# Changing a nanobody against an ASCH domain-containing protein

Target, an ASCH domain-containing protein: MKILHLTIKKKWFDLIASGKKTMEYRENKPYWQKRLLNGETPKVFNFVRFKNGYGNVPVMDVEFKGITFTNPTWCIPANGEIITGSTIVVKLGMVLNINVPGA

Starting nanobody, numbered sequentially: QVQLVESGGGLVQAGGSLRLSCAASGSIISYDPVGWYRQAPGKQRELVAAILVEGDTEYADSVKGRFTISRDNAKNTVYLQMNSLKPGDTAVYYCNLEVEEDGELYNYWGQGTQVTVSS

In silico complex, binder last:
Amino acid sequence: MKILHLTIKKKWFDLIASGKKTMEYRENKPYWQKRLLNGETPKVFNFVRFKNGYGNVPVMDVEFKGITFTNPTWCIPANGEIITGSTIVVKLGMVLNINVPGA
Amino acid sequence: QVQLVESGGGLVQAGGSLRLSCAASGSIISYDPVGWYRQAPGKQRELVAAILVEGDTEYADSVKGRFTISRDNAKNTVYLQMNSLKPGDTAVYYCNLEVEEDGELYNYWGQGTQVTVSS
């Protein structure tokens, strides 16, 4: 089983949990290339696991719908995210579960 | 394998300052998330501060405005600047490195450094 682990801020976590954010963006740089690609070929994951920050925090599993690329001069999606330049896009599907520590 | 070495702990009077260092050996931590945790006797280990992949920082409410996490990529080291220390900050402080590789999440921990704040 291959899980893509991402730690994000509460703002983005909440938007994904509500279904309002269906794309996760990362700079197309060596670190993210190593995490998301095999050479030039997108990796495949069973799902994406988001942590709502660092530490003992809520965790959310979301359908992985693939990886694609974009290269906008600039772009501001409706949710206020700022995206410029060569970018790797993680496409998200349905929220599968949300686990809250101590529940 | 990554090994983490914390340093900079010690005894300090209330209101004083310390800077903790977390140095990695055998690997580069320039991009991986790093967190500082602390554990006082009889308590659970708690997150104090974290620096994420893209440089975003997070702080526990109890340390906001007093502690600052930073990263020096040239030295492969993460720092925790602790100002206005209180007796309640007394704990063993640990750094944690999260490395995702091939769908697996690995956590590396240092041995810890003692911080004691006298009243």

All structures and binding effects here are predicted, not measured, and may be mistaken.

## The target's Tyr54 loop and His5 strand

Q: The starting binder is the first reference. Are Gly35 to Glu, Asp102 to Asn and Leu105 to Gln predicted to increase binding, decrease it or leave it unchanged?

A: Decrease it. In the reference, CDR1's Gly35 backbone hydrogen-bonds to target Tyr54, while in CDR3 Asp102 grazes target Lys2 and Leu105 rests against target His5. The variant has no reliable placement, though crowding near Tyr54 is a plausible cause.

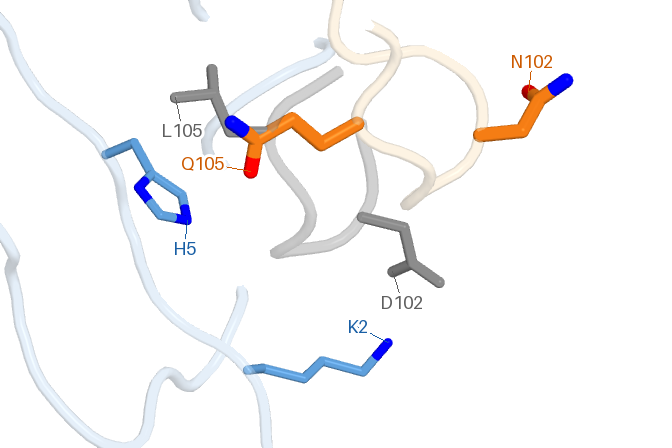
Leu105 to Gln and Asp102 to Asn, overlaid on the reference pose near target Lys2 and His5, with old side chains gray, new ones orange and target residues blue. Only one of the repeated predictions is pictured each time, with dashes for its possible hydrogen bonds; the text counts only contacts that most of the models share.

Q: Comment on whether Leu97 to Thr, Glu98 to Asp and Glu100 to Trp favour predicted binding.

A: They disfavour it. In CDR3, Leu97 only brushes target Tyr54, but Glu98 and Glu100 form salt bridges with target Lys51 and Arg35. No dependable pose emerges. Shortening one acid and removing the other may break these pairings.

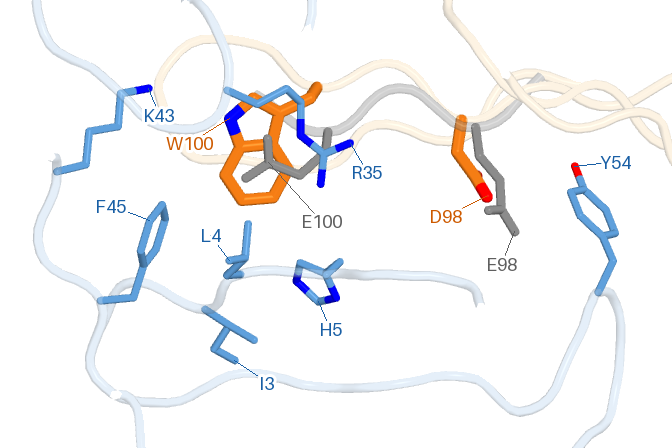
Glu100 to Trp and Glu98 to Asp, overlaid on the reference pose near target His5, Arg35 and Tyr54.

Q: Would Ala50 to Val, Leu97 to Tyr and Asp102 to Gln leave the binder binding any differently in the prediction?

A: Yes, more weakly. CDR2's Ala50 lies against target Tyr54, whereas the CDR3 residues make only glancing contacts. Valine may be too bulky there, but the pose is uncertain and no change is tested alone.

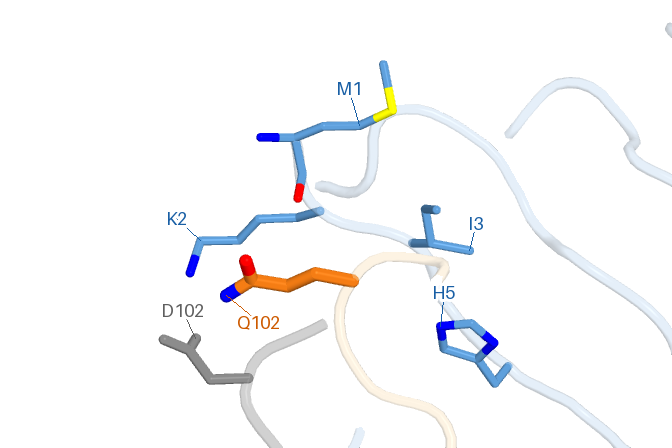
Asp102 to Gln, overlaid on the reference pose near target Lys2 and His5.

## CDR2 and its neighbouring loops

Q: Relative to the reference, would Glu58 to Gln be expected to raise or lower binding?

A: Neither, most likely. CDR2's Gln58 keeps the hydrogen bond to target Tyr54's backbone and leans on Tyr54 instead of Gly53, so the charge seems dispensable. Binder Asp102 also gains a salt bridge with target Lys43. The reference keeps Glu58.

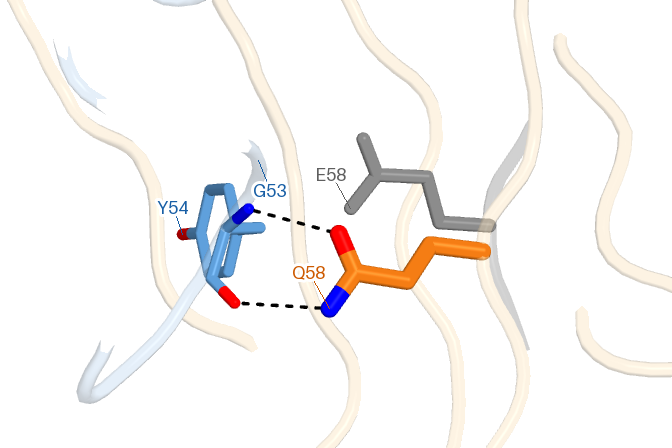
Glu58 to Gln beside target Gly53 and Tyr54.

Q: Will Gly35 to Asp, Asp56 to Gln and Glu104 to Thr give stronger predicted binding?

A: No, weaker. Neutralising CDR2's Asp56 removes its salt bridge with target Lys9, and position 35 again receives an acid beside target Tyr54. CDR3's Glu104 only skims target Met1 and His5. Without a trustworthy pose, the cause stays open.

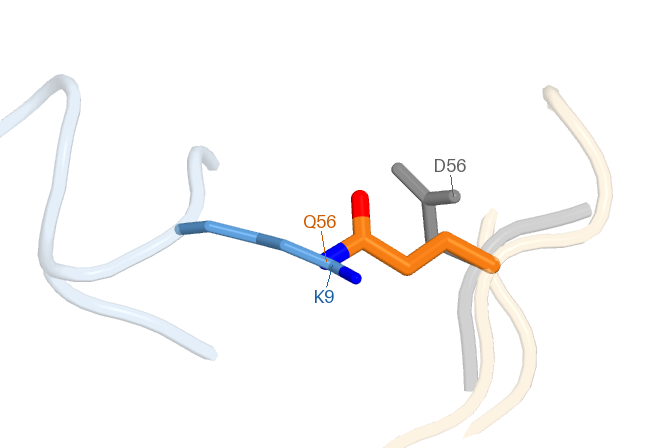
Asp56 to Gln, overlaid on the reference pose beside target Lys9.

Q: Classify the predicted effect of Leu52 to Ile on binding as increased, decreased or unchanged.

A: Essentially unchanged. This CDR2 residue keeps its contacts with target Thr7 and Tyr54 and adds Ile8 and Lys9, while binder Val53 loses touch with target Tyr31. Either hydrophobic shape appears to fit, and Leu52 stays.

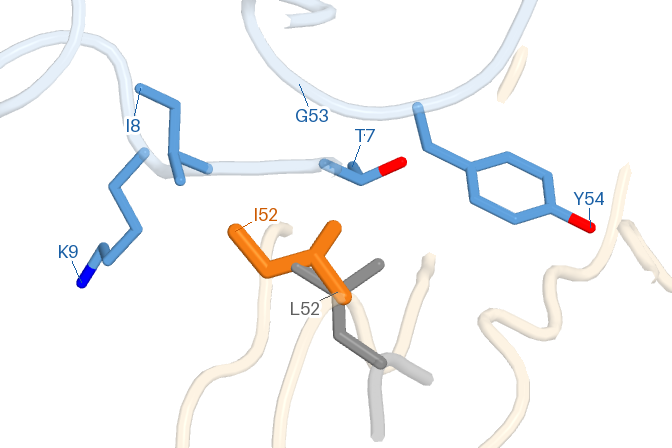
Leu52 to Ile among target Thr7, Ile8, Lys9 and Tyr54.

Q: Do Tyr31 to Arg, Gly103 to Asp and Leu105 to Tyr favour or disfavour predicted binding?

A: They disfavour it. The binder's CDR1 Tyr31 rests on the target's own Tyr31, in a helix, while CDR3's Gly103 and Leu105 lie near target His5. The variant cannot be placed with confidence. Arginine might suit the aromatic neighbour poorly, or aspartate might strain CDR3.

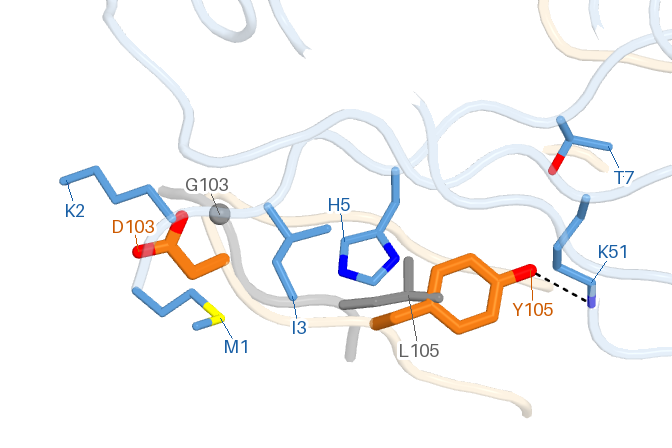
Gly103 to Asp and Leu105 to Tyr near target Lys2, His5 and Lys51.

Q: Would Val53 to Tyr leave the binder binding any differently from the reference?

A: Yes, far more strongly, by prediction. CDR2's Val53 touches target Tyr31 and Trp32. Tyrosine keeps those contacts, reaches target Leu6 and Thr7, and hydrogen-bonds to Thr7's backbone. A long aromatic side chain with a polar tip seems well suited to spanning helix and strand. Binder Glu54 also gains a hydrogen bond to target Trp32, though it nears the like-charged Glu27. This variant becomes the reference.

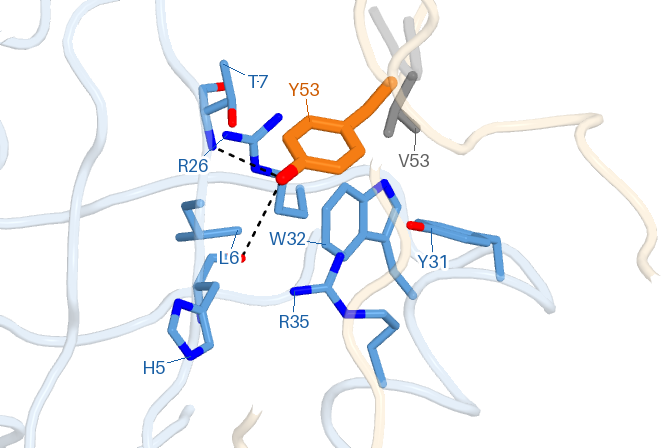
Val53 to Tyr among target Leu6, Thr7, Tyr31 and Trp32.

## CDR1 and the target's aromatic residues

Q: Would Pro33 to Gly be expected to raise or lower binding?

A: Lower it greatly, most likely. CDR1's Pro33 sits against target Tyr54, and with glycine no convincing pose is found. Proline probably supplies both a surface for the aromatic ring and a stiff backbone, and glycine offers neither.

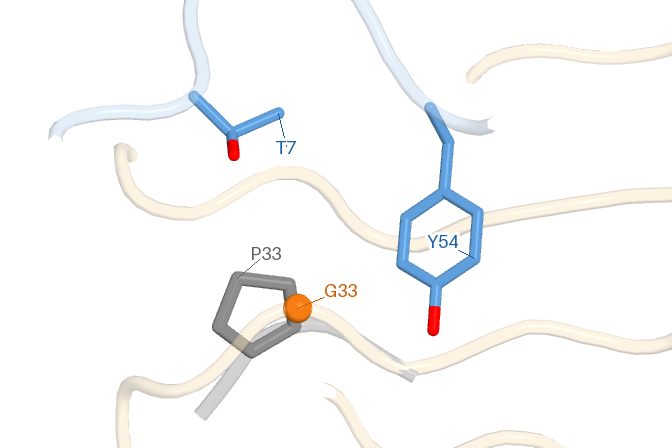
Pro33 to Gly, overlaid on the reference pose near target Thr7 and Tyr54.

Q: Will Glu54 to Asp, Leu97 to Ala and Leu105 to Tyr let the binder engage more strongly?

A: No, less strongly, as modelled. In CDR3, Tyr105 keeps the contact with target His5 and adds a hydrogen bond to Lys51, while Ala97 remains marginal. In CDR2, Asp54 loses the bond to target Trp32, and Tyr53 trades target Leu6 and Thr7 for a hydrogen bond to Arg26. The CDR2 losses may outweigh the gains.

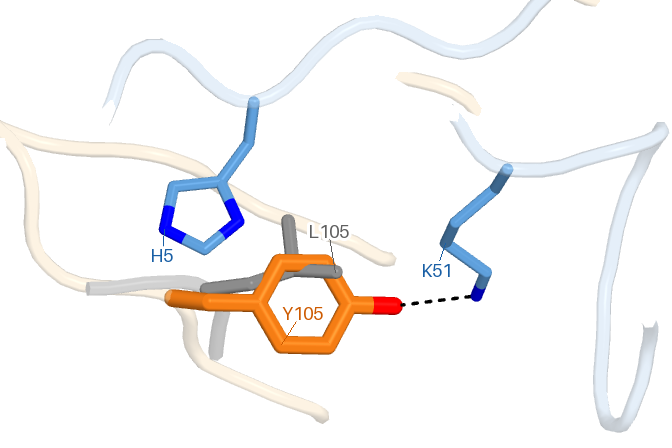
Leu105 to Tyr beside target His5 and Lys51.

Q: Classify the predicted effect on binding of Tyr31 to Phe, Asp32 to Leu and Tyr53 to Val.

A: Decreased. In CDR1, Phe31 touches target Lys29, Tyr31 and Trp32, but Leu32 cannot make Asp32's hydrogen bond to target Tyr31. Val53 holds no lasting contact, and binder Glu54 loses target Trp32. Given the earlier result at position 53, removing that tyrosine is a likely contributor.

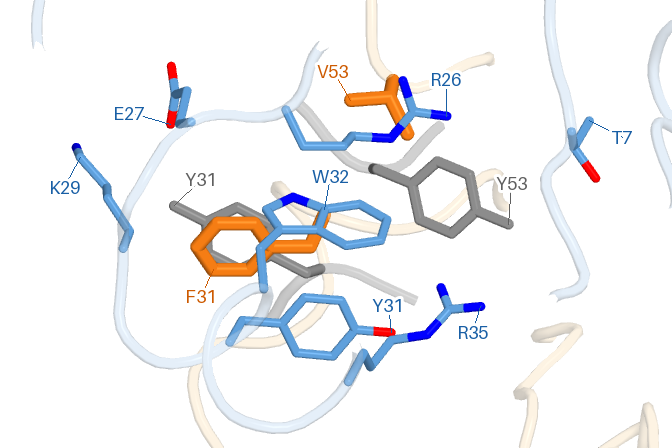
Tyr53 to Val and Tyr31 to Phe near target Thr7, Tyr31 and Trp32.

## CDR3 and the wider interface

Q: Comment on whether Val99 to Leu, Glu100 to Asp and Leu105 to Phe favour predicted binding.

A: They favour it. The shorter Asp100 keeps the salt bridge with target Arg35 and adds hydrogen bonds to target His5 and its backbone. Phe105 covers target Lys51 as well as His5, while position 99 has no persistent contact either way.

Elsewhere, binder Asp102 pairs with target Lys2 and Lys43, and binder Glu98 bonds to target Gly55's backbone, although binder Glu54 and Gly103 lose hydrogen bonds. A closer CDR3 fit may explain the gain, but no single change can be credited. All three enter the new reference.

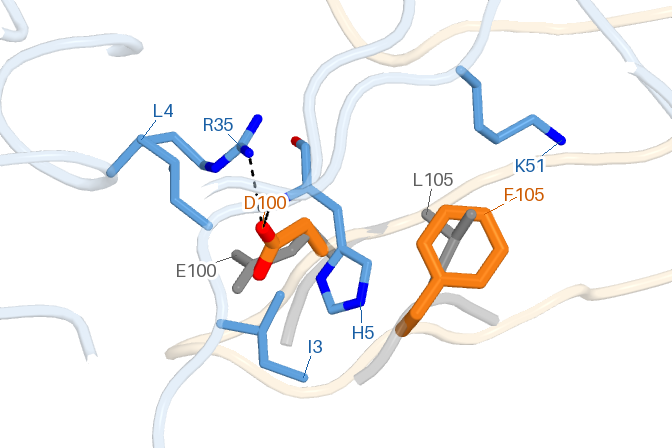
Glu100 to Asp and Leu105 to Phe near target His5, Arg35 and Lys51.

Q: Would Asp32 to Asn, Pro33 to Gly and Asp100 to Glu alter predicted binding?

A: Yes, it becomes far weaker. Asn32 still hydrogen-bonds to target Tyr31, but Gly33 scarcely reaches target Tyr54. Glu100 keeps the bridge to target Arg35 without the hydrogen bonds to His5, and binder Tyr53 loses its hold on that strand. Gly33, already damaging alone, may explain much of this.

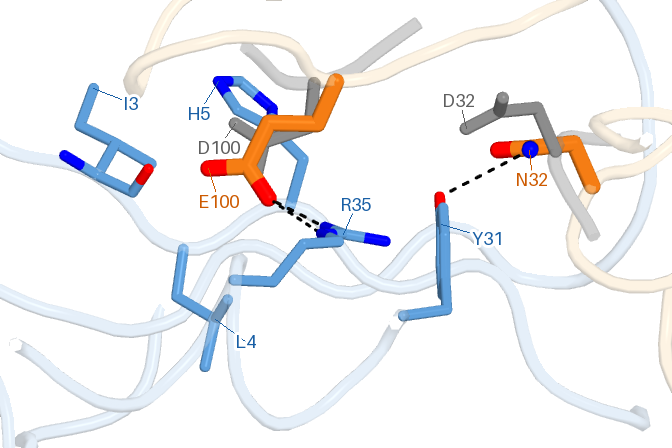
Asp100 to Glu and Asp32 to Asn near target His5, Tyr31 and Arg35.

Q: Would Pro33 to Ile, Tyr53 to Ala and Asp100 to Gly be expected to raise or lower binding?

A: Lower it sharply, most likely. The changes replace the proline against target Tyr54 and strip away side chains that hydrogen-bond to the target's His5 strand. No credible pose remains, so their separate costs are unknown.

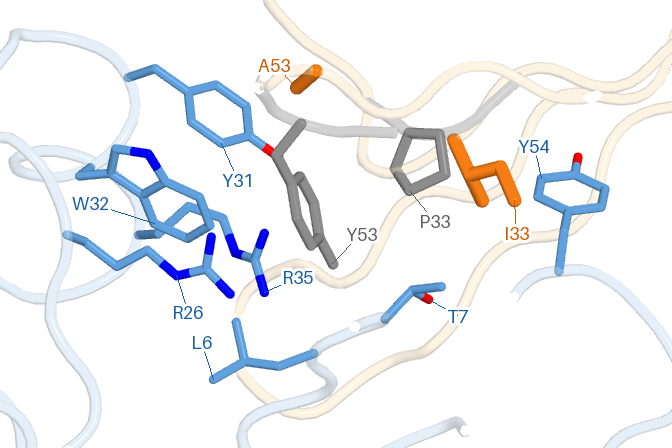
Tyr53 to Ala and Pro33 to Ile, overlaid on the reference pose near target Thr7, Trp32 and Tyr54.

Q: Will Pro33 to Gly, Tyr53 to Val and Glu54 to Asp strengthen predicted binding?

A: No, they weaken it greatly. In this reference, binder Glu54 forms a salt bridge with target Arg26, which aspartate might not reach. The variant's placement is unreliable, but losing Pro33 and Tyr53 could suffice to explain the drop.

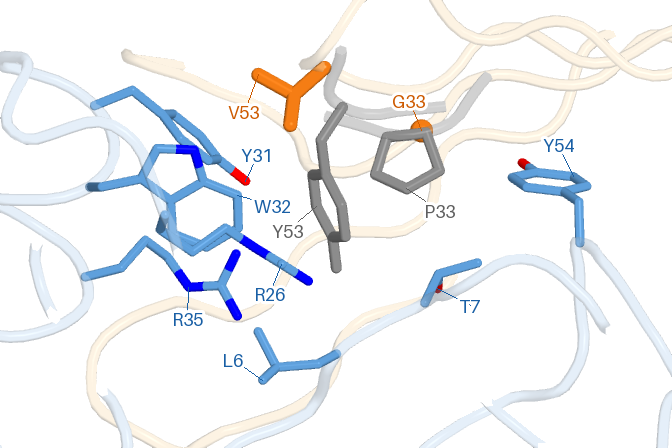
Tyr53 to Val and Pro33 to Gly near target Thr7, Trp32 and Tyr54.

Q: Classify the predicted effect on binding of Tyr31 to Leu, Asp32 to Glu and Tyr53 to Val.

A: Greatly decreased. All three original residues touch target Tyr31, and binder Tyr53 also bonds to the backbone of target His5 and Thr7. The pose is unresolved, but removing both aromatic rings plausibly loosens the hold on the helix.

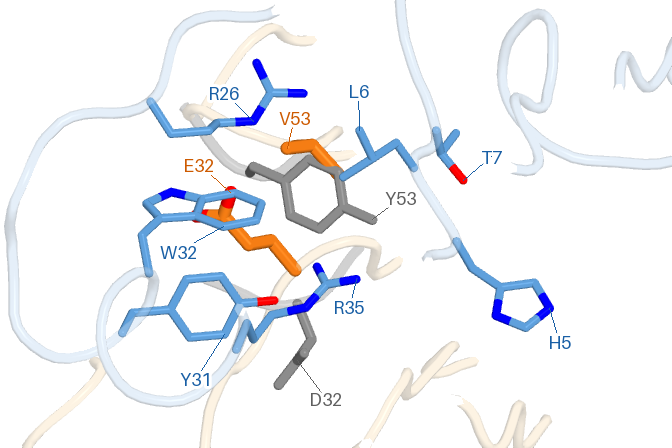
Tyr53 to Val and Asp32 to Glu near target Thr7, Tyr31 and Trp32.

Q: Does Glu98 to Arg favour or disfavour predicted binding?

A: It strongly disfavours it. CDR3's Glu98 pairs with target Lys51, lies against Tyr54 and hydrogen-bonds to Thr7 and Gly55's backbone. Arginine makes no stable contact, and the binder adopts a different pose. Its positive charge is probably repelled by Lys51.

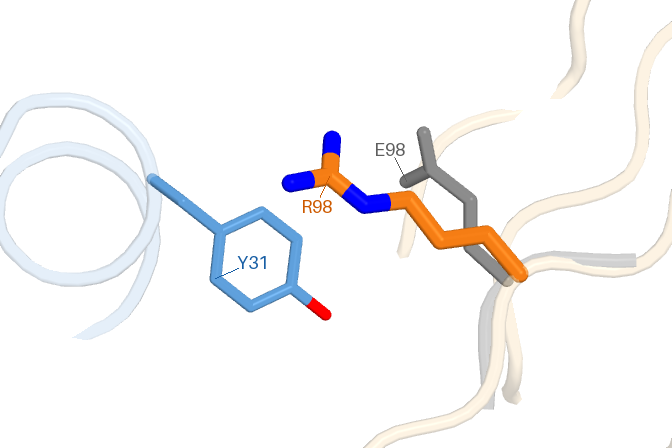
Glu98 to Arg with target Tyr31, the old binder overlaid on the new pose.

Q: Would Tyr31 to His, Asp32 to Val and Glu98 to Met leave predicted binding any different?

A: Yes, much weaker. Methionine cannot form Glu98's salt bridge with target Lys51, valine lacks Asp32's hydrogen-bonding group, and histidine offers target Tyr31 a smaller ring. With no well-defined pose, these explanations remain tentative.

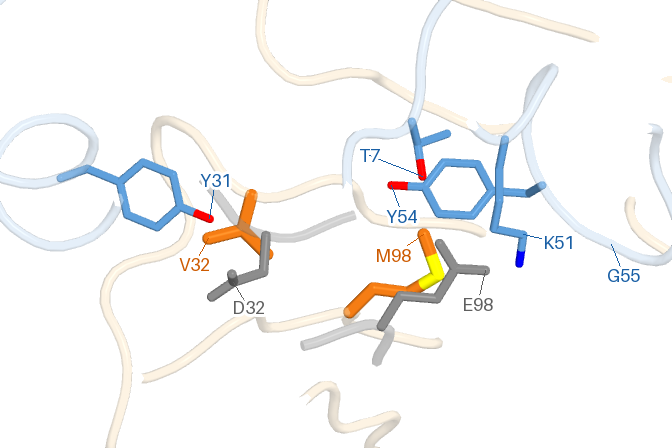
Glu98 to Met and Asp32 to Val near target Tyr31, Lys51 and Tyr54.

## What the target wants from a binder

The best design carries Val53 to Tyr, Val99 to Leu, Glu100 to Asp and Leu105 to Phe. It is predicted to bind far better than the start, with moderate confidence in its interface.

Final sequence: QVQLVESGGGLVQAGGSLRLSCAASGSIISYDPVGWYRQAPGKQRELVAAILYEGDTEYADSVKGRFTISRDNAKNTVYLQMNSLKPGDTAVYYCNLELDEDGEFYNYWGQGTQVTVSS

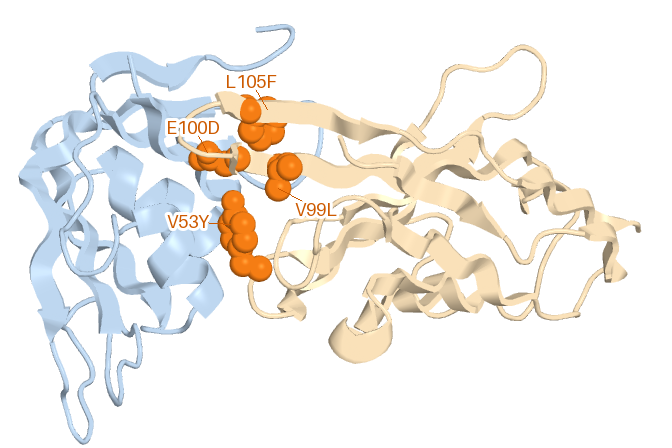
The final complex, with the target pale blue, the binder pale orange and side chains that differ from the start as orange spheres.

The predictions favour keeping target Tyr54 enclosed by binder Pro33, Gly35, Tyr37, Leu47, Ala50 and Asn96. They also favour tyrosine at binder position 53, linking the target's His5 strand to its Tyr31 and Trp32. Pro33, Tyr53 and Glu98 have the clearest support, each from a change tested alone.

The target's basic residues appear to suit acidic partners: binder Glu98 for Lys51, Asp100 for Arg35, Glu54 for Arg26, and Asp102 for Lys2 and Lys43. Asp100 and the aromatic Phe105 are favoured as part of a group with Leu99. Binder position 52 tolerates isoleucine, and position 58 glutamine.

The predictions argue against glycine at binder position 33, arginine at 98 and small side chains at 53. Acids at 35 and replacements for binder Tyr31 or Asp32 also look risky, though these were tried only alongside other changes.